The target is small ribosomal subunit protein uS5 from Magnetococcus marinus.

Target sequence: MSQREKKNQEAVYESESEFIEKLVAIKRTAKVVKGGSRFNFSAIVVVGDGKGSVGYGLGKAKEVPEAIRKATDQAQKQMIKVEIKDGRTIFHETIGRFGAGNVVLRPASAGTGIIAGGSMRPIFEAIGISDVLAKSTGTSNPHNLIKATFAALQNISPPKRVAAKRGLAAKNVRIRD

Starting nanobody, numbered sequentially along its chain: EVQLVESGGGLVQPGGSLRLSCAASGFDFGLYSWAWYRQAPGKGRELVAGITFSGRIKYADSVKGRFTISRDNAKNTLYLQMNSLRPEDTAVYYCAAQEGNSRFRLGEFDYWGQGTLVTVSS

Folding the sequences together gives this model.
Amino acid sequence: MSQREKKNQEAVYESESEFIEKLVAIKRTAKVVKGGSRFNFSAIVVVGDGKGSVGYGLGKAKEVPEAIRKATDQAQKQMIKVEIKDGRTIFHETIGRFGAGNVVLRPASAGTGIIAGGSMRPIFEAIGISDVLAKSTGTSNPHNLIKATFAALQNISPPKRVAAKRGLAAKNVRIRD
Amino acid sequence: EVQLVESGGGLVQPGGSLRLSCAASGFDFGLYSWAWYRQAPGKGRELVAGITFSGRIKYADSVKGRFTISRDNAKNTLYLQMNSLRPEDTAVYYCAAQEGNSRFRLGEFDYWGQGTLVTVSS
Repeated sequence: MSQREKKNQEAVYESESEFIEKLVAIKRTAKVVKGGSRFNFSAIVVVGDGKGSVGYGLGKAKEVPEAIRKATDQAQKQMIKVEIKDGRTIFHETIGRFGAGNVVLRPASAGTGIIAGGSMRPIFEAIGISDVLAKSTGTSNPHNLIKATFAALQNISPPKRVAAKRGLAAKNVRIRD
Repeated sequence: EVQLVESGGGLVQPGGSLRLSCAASGFDFGLYSWAWYRQAPGKGRELVAGITFSGRIKYADSVKGRFTISRDNAKNTLYLQMNSLRPEDTAVYYCAAQEGNSRFRLGEFDYWGQGTLVTVSS
């Protein structure tokens, strides 16, 4: 049994990957109405498979559990897929922007860990990136930071995709590490 | 101050049922993921069942169809209904909590109860 056949068996079962949920933010808002205060909750949840698929969602409801459920359902419906280098980091530096949010992601060596602000860290944990440097500027708003981070992740181009985009055969592209 | 207190363990015959409870105090219960783990003599702790902060449920293969995890947010209590008990279910059962996370790995849980003993024997 070759190593490729063993890897193919594992790939066949990747649809049963760990389902990862991270609660990024929960916010209670008060609305003054006739007869007192009325509370609404908003939740931001990130979901991922630990193998390059990740999504986020925003949920709003009168109760925290319902807000969380709505955010989780939305995150599952809008997943992106990103190729992860060596199962732990990203292929190259990338930048993402949304609103006032600016995010820069850089590859990191094994053992570095996730060096990221609180709103970004859950995204990397859910997508399965264990080594990355992330810096944000321009906003502390979790929603904008999350959107900027997703934009940065979507800009990642592995060497084979870059070669195909430029009309080069993949075997002629020099692959750094 | 936070506390997790398990109850409901005991001696039961094979095929019997038990309901475990875990009373949680000092928690915003809905922000946590909850799990039951068990540890048989001479073995490590293993996941029995988990319920995430979003309500998603996971069971160990060995207990699927026999055990049911549930929670009551109003009472801050986690439950494990154990039916069709077998001698291999004998263990100390622990409840565990983690905030805002759904990874059911031993190192990911921040809070643990003291455990309740379940013995399944004739």

All structures and outcomes here are computed rather than measured, with each effect drawn from a comparison of predicted interfaces.

Q: The binder's Ser102, in CDR3, hydrogen bonds to the target backbone at Phe19 and Glu21, and also pairs its own backbone with Glu21. What does S102G do?

A: Predicted binding is reduced, and no reliable pose emerges. Glycine lacks the hydroxyl and makes the loop more flexible, and either could explain the loss. The starting design remains the baseline.

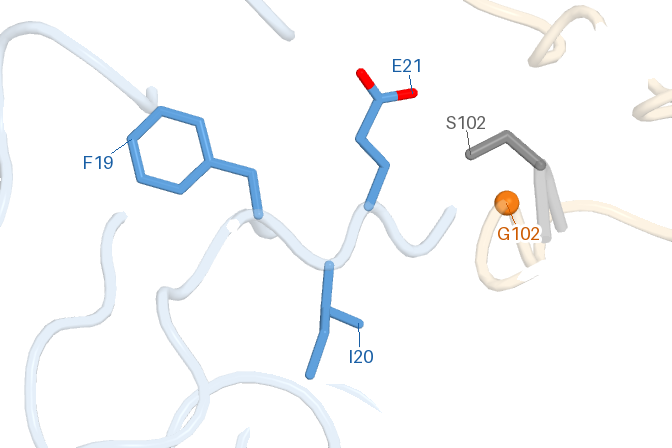
S102G near target Phe19, Ile20 and Glu21, with the old side chain gray, the new one orange and target residues blue. These views use one predicted model apiece and draw its polar contacts as dashes; the text goes by what most predictions agree on, which may be fewer bonds.

Q: Binder Phe53, in CDR2, lies against target Glu21, Lys22, Leu23, Val45 and Ile68. In CDR3, Asn101 hydrogen bonds to target Lys22, while Arg103 forms a salt bridge with target Glu18 and touches Ile20. How does F53N/N101E/R103L fare?

A: It is predicted to weaken binding greatly, leaving the binder's placement uncertain. Losing both an aromatic contact and a salt bridge is a plausible cause, but the three effects cannot be separated.

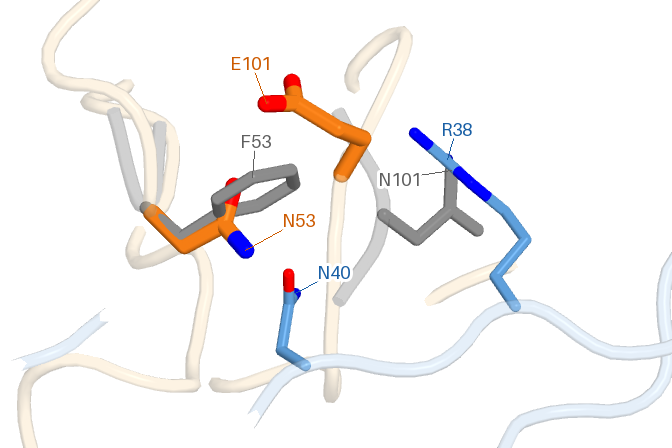
F53N and N101E with target Arg38 and Asn40, the old binder overlaid on the new pose.

Q: Binder Leu31, in CDR1, touches target Leu23 and Ile26. Binder Thr52 and Asn101 touch and hydrogen bond to target Glu21 and Lys22, respectively. What follows from L31I/T52S/N101S?

A: Predicted binding is improved, and this variant becomes the baseline. The pose shifts, Ile31 touches only Leu23, and both serines keep their predecessors' hydrogen bond partners. These contacts do not explain the gain, and no single substitution can take the credit.

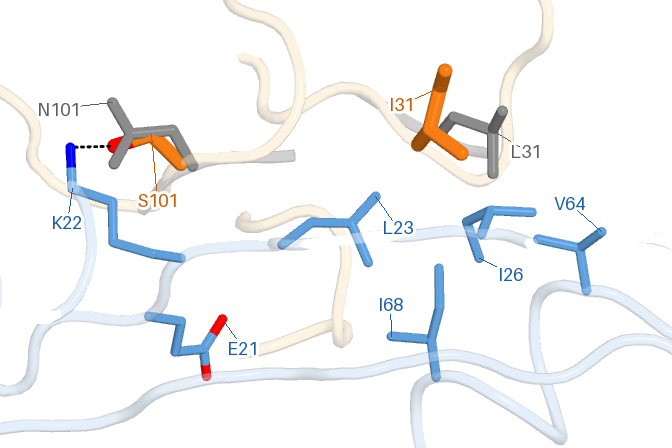
L31I and N101S with target Lys22, Leu23 and Ile26, the old binder overlaid on the new pose.

Q: In CDR2, Ser54 hydrogen bonds to target Glu21 and rests against Thr72 of a target helix. What is the effect of S54I?

A: Predicted binding is greatly improved, making this the baseline. In an adjusted pose, Ile54 lies against Glu21. Binder Ser52 loses its hydrogen bond to Glu21, Phe53 leaves target Val45, and Arg103 nears the similarly charged target Lys22. Nonpolar packing, perhaps along the glutamate's methylene groups, seems to outweigh these costs.

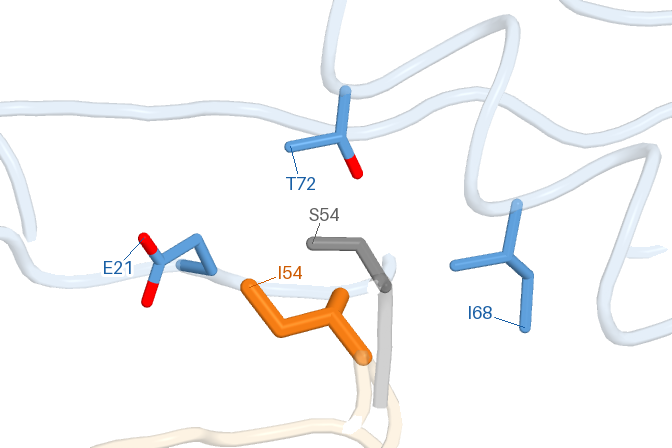
S54I beside target Glu21, Ile68 and Thr72.

Q: Binder Ser102 now hydrogen bonds to both the backbone and the side chain of target Glu21. What happens with S102N?

A: The substitution is predicted to weaken binding. Asn102 keeps those bonds and reaches target Phe19 and Ile20, but the pose moves: the framework meets target Tyr13, and binder Ile54 comes off Glu21. The larger side chain may fit only at the expense of packing nearby.

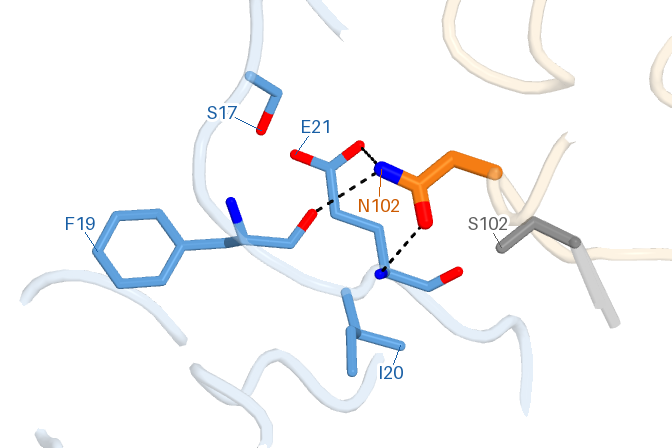
S102N with target Ser17, Phe19, Ile20 and Glu21.

Q: In the current baseline, binder Ile31 touches target Leu23 and Ile26, while binder Ile54 and Ser102 both engage target Glu21. How does I31Y/I54Y/S102H compare?

A: Predicted binding falls sharply, with no dependable pose. Three bulky rings may crowd the interface, though their individual roles are unknown.

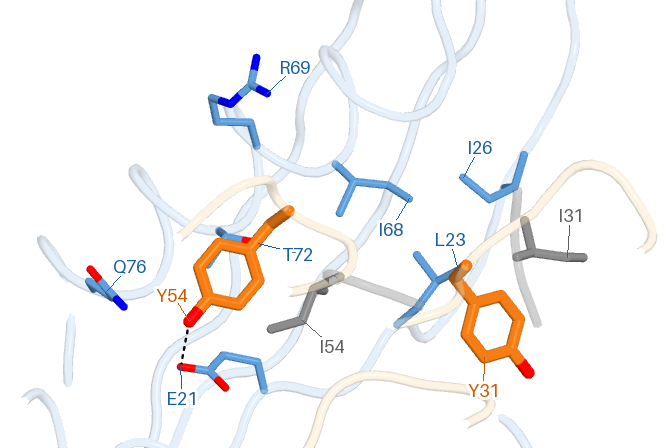
I54Y and I31Y with target residues including Glu21, Leu23, Ile26 and Thr72.

Q: With binder Ser102 bonded to target Glu21 through both hydroxyl and backbone, what does S102G do to the current baseline?

A: Predicted binding is greatly reduced. Gly102 retains only the backbone pairing with Glu21. The pose shifts and brings binder Phe29 onto target Phe41 and Val64, but this apparently cannot replace the serine side chain's hydrogen bonds.

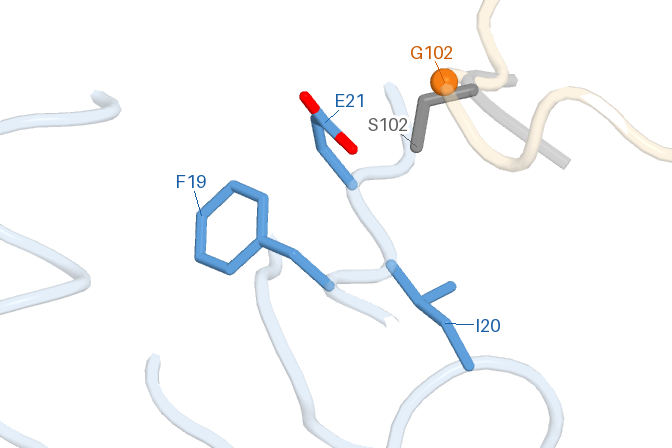
S102G beside target Phe19, Ile20 and Glu21.

Q: Gly100 in CDR3 makes a backbone hydrogen bond with Leu23 on the target strand. What comes of G100Y?

A: This variant is predicted to bind more weakly. The backbone bond survives, but the ring finds no partner, and the framework picks up mixed charge contacts with target Lys7. The contacts offer no clear cause; glycine may simply suit the loop's shape better.

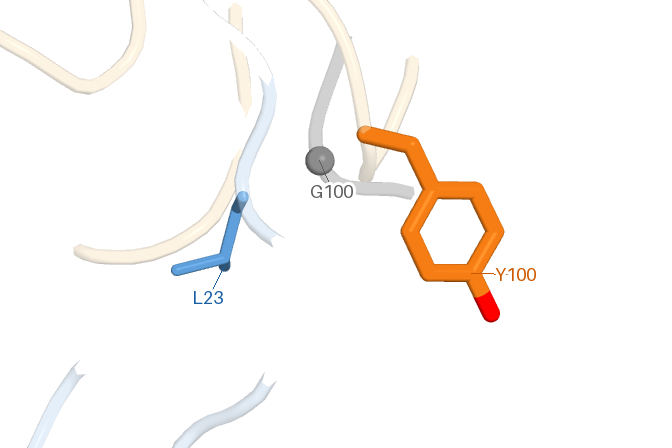
G100Y next to target Leu23.

Q: Binder Ile54 sits against target Glu21. How does I54N affect the design?

A: Predicted binding drops steeply. Asn54 hydrogen bonds to Glu21, while binder Ser102 loses its bond to that side chain and Arg103 leaves target Ile20. Serine and asparagine both hydrogen bond here and both trail isoleucine, suggesting that nonpolar packing is worth more at this position.

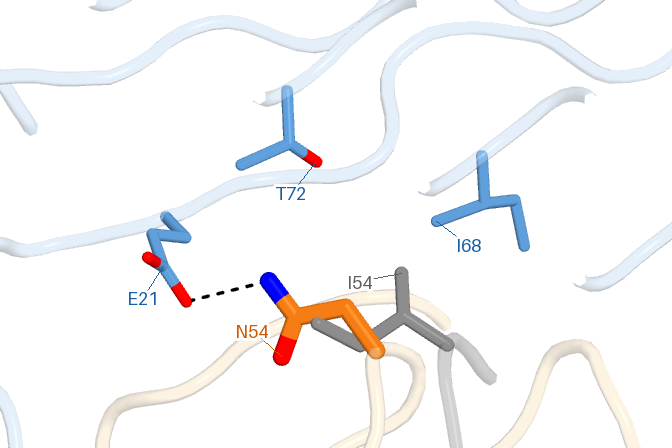
I54N with target Glu21, Ile68 and Thr72.

Q: Binder Ser102 lies against the target strand, hydrogen bonded to Glu21. What results from S102K?

A: Predicted binding is much reduced, and the pose is uncertain. Although lysine complements a glutamate's charge, it is probably too long for a site so near the target backbone.

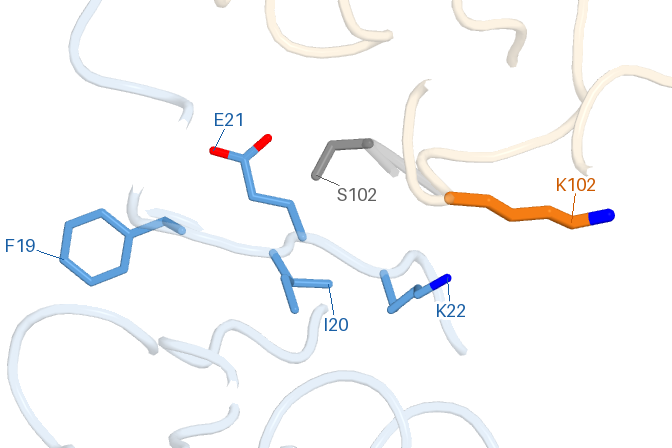
S102K with target Phe19, Ile20, Glu21 and Lys22.

Q: What does I54H do in place of the binder isoleucine that touches target Glu21?

A: It is predicted to weaken binding severely, and no trustworthy pose is found. A flat, polar ring likely cannot reproduce the fit of a branched aliphatic side chain.

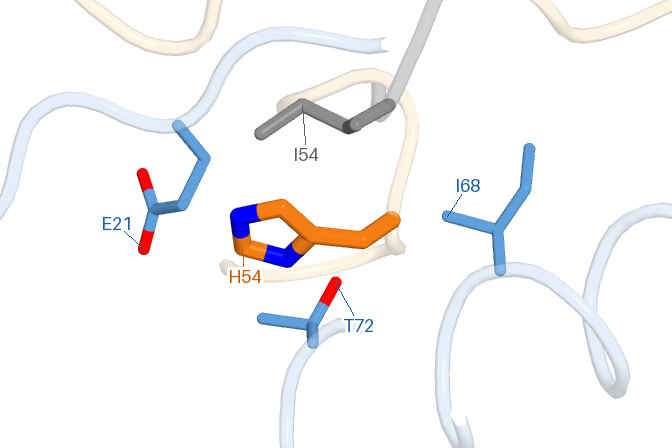
I54H near target Glu21, Ile68 and Thr72.

Q: Binder Ser101 touches and hydrogen bonds to target Lys22. How does S101N, a return to the starting residue, fare?

A: Predicted binding is slightly improved, and the variant becomes the baseline. Asn101 touches Lys22 without the hydrogen bond, and framework Lys64 gains a salt bridge to target Glu14. The small gain may owe as much to that distant pair as to local chemistry.

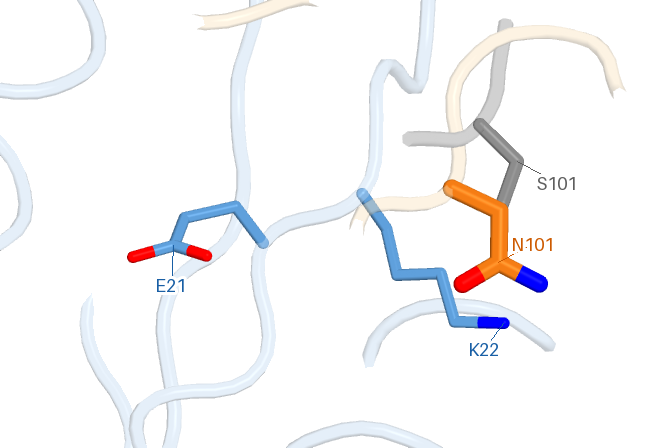
S101N beside target Glu21 and Lys22.

Q: Binder Ser102 still holds its hydrogen bonds to target Glu21. What is the effect of S102L?

A: Predicted binding is greatly reduced, and the binder cannot be placed with confidence. Leucine adds bulk and has no hydroxyl, so it probably disrupts the close approach to the strand.

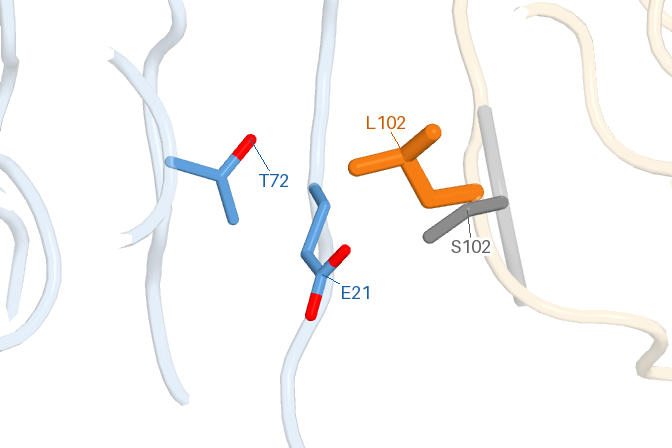
S102L with target Glu21 and Thr72, the old binder overlaid on the new pose.

Q: In CDR2, Arg56 forms a salt bridge with target Glu21, while Gly55 and Ile57 have no consistent partners. What happens with G55A/R56F/I57F?

A: The combination is predicted to weaken binding. The pose shifts and the new residues meet the target's N-terminal stretch: Ala55 at Arg4, Glu5 and Asn8, Phe56 at Asn8 and Ser17, and Phe57 at Glu5, Asn8, Gln9 and Val12. This packing may not repay the lost salt bridges of binder Arg56 and Lys64, though no substitution is isolated.

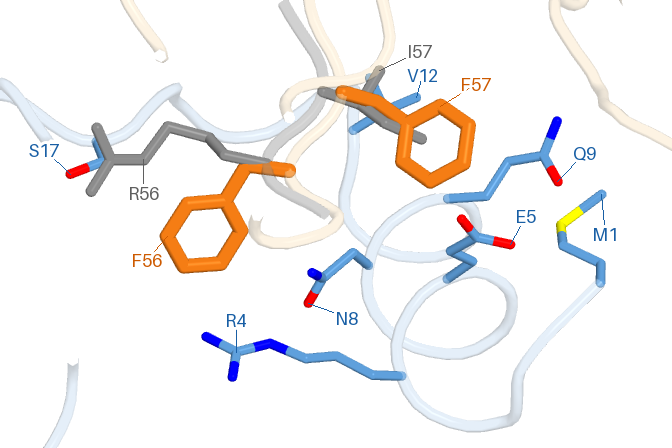
R56F and I57F with target residues including Glu5, Asn8, Gln9, Val12 and Ser17.

Q: Binder Ile57 and Lys58 in CDR2, and Phe109 in CDR3, make no lasting contact with the target. How does I57T/K58Y/F109M compare?

A: Predicted binding is reduced. Thr57 touches target Val12 and hydrogen bonds to the target backbone at Tyr13 and Ser15, Tyr58 grazes Ser15, and Met109 stays unengaged. The salt bridge from binder Lys64 to target Glu14 disappears, which may contribute, but the loss cannot be assigned to one substitution.

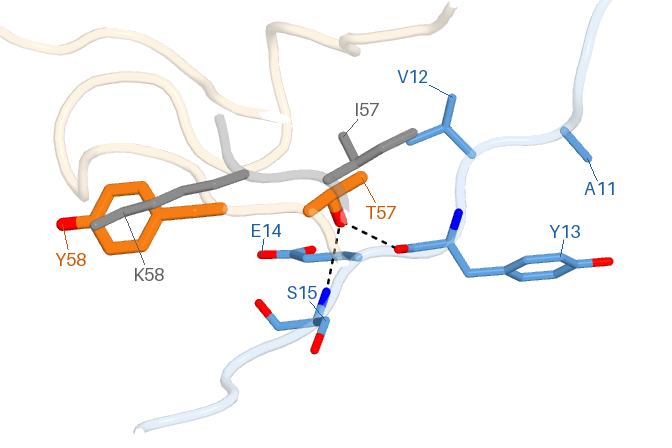
I57T and K58Y beside target residues Ala11 through Ser15.

The best design overall carries L31I/T52S/S54I, with position 101 back at asparagine. Its interface is modelled with confidence, and its predicted binding is greatly improved over the start.

Final sequence: EVQLVESGGGLVQPGGSLRLSCAASGFDFGIYSWAWYRQAPGKGRELVAGISFIGRIKYADSVKGRFTISRDNAKNTLYLQMNSLRPEDTAVYYCAAQEGNSRFRLGEFDYWGQGTLVTVSS

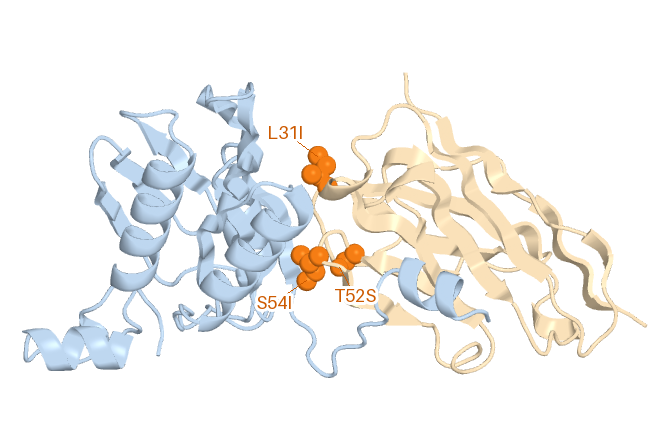
The final complex, with the target pale blue, the binder pale orange and side chains that differ from the start as orange spheres.

The predictions favor a binder that grips the target strand from Ile20 to Leu23. In CDR3, Gly100 and Ser102 pair their backbones with target Leu23 and Glu21. Position 102 appears to need a small side chain with a hydroxyl, since glycine, asparagine, lysine and leucine all fall short. Glycine is preferred to tyrosine at 100, and asparagine has a slight edge over serine at 101.

In CDR2, the clearest gain comes from branched, nonpolar Ile54 against target Glu21, where serine, asparagine and histidine do far less well. The favored design also has aromatic Phe53 spanning the strand and target Ile68, aliphatic Ile31 on target Leu23, and positive Arg56 and Lys64 paired with target Glu21 and Glu14, although none of these is tested alone. The predictions argue against adding bulk beside the paired backbones, and against trading established interactions for extra contact with the target's N-terminal stretch.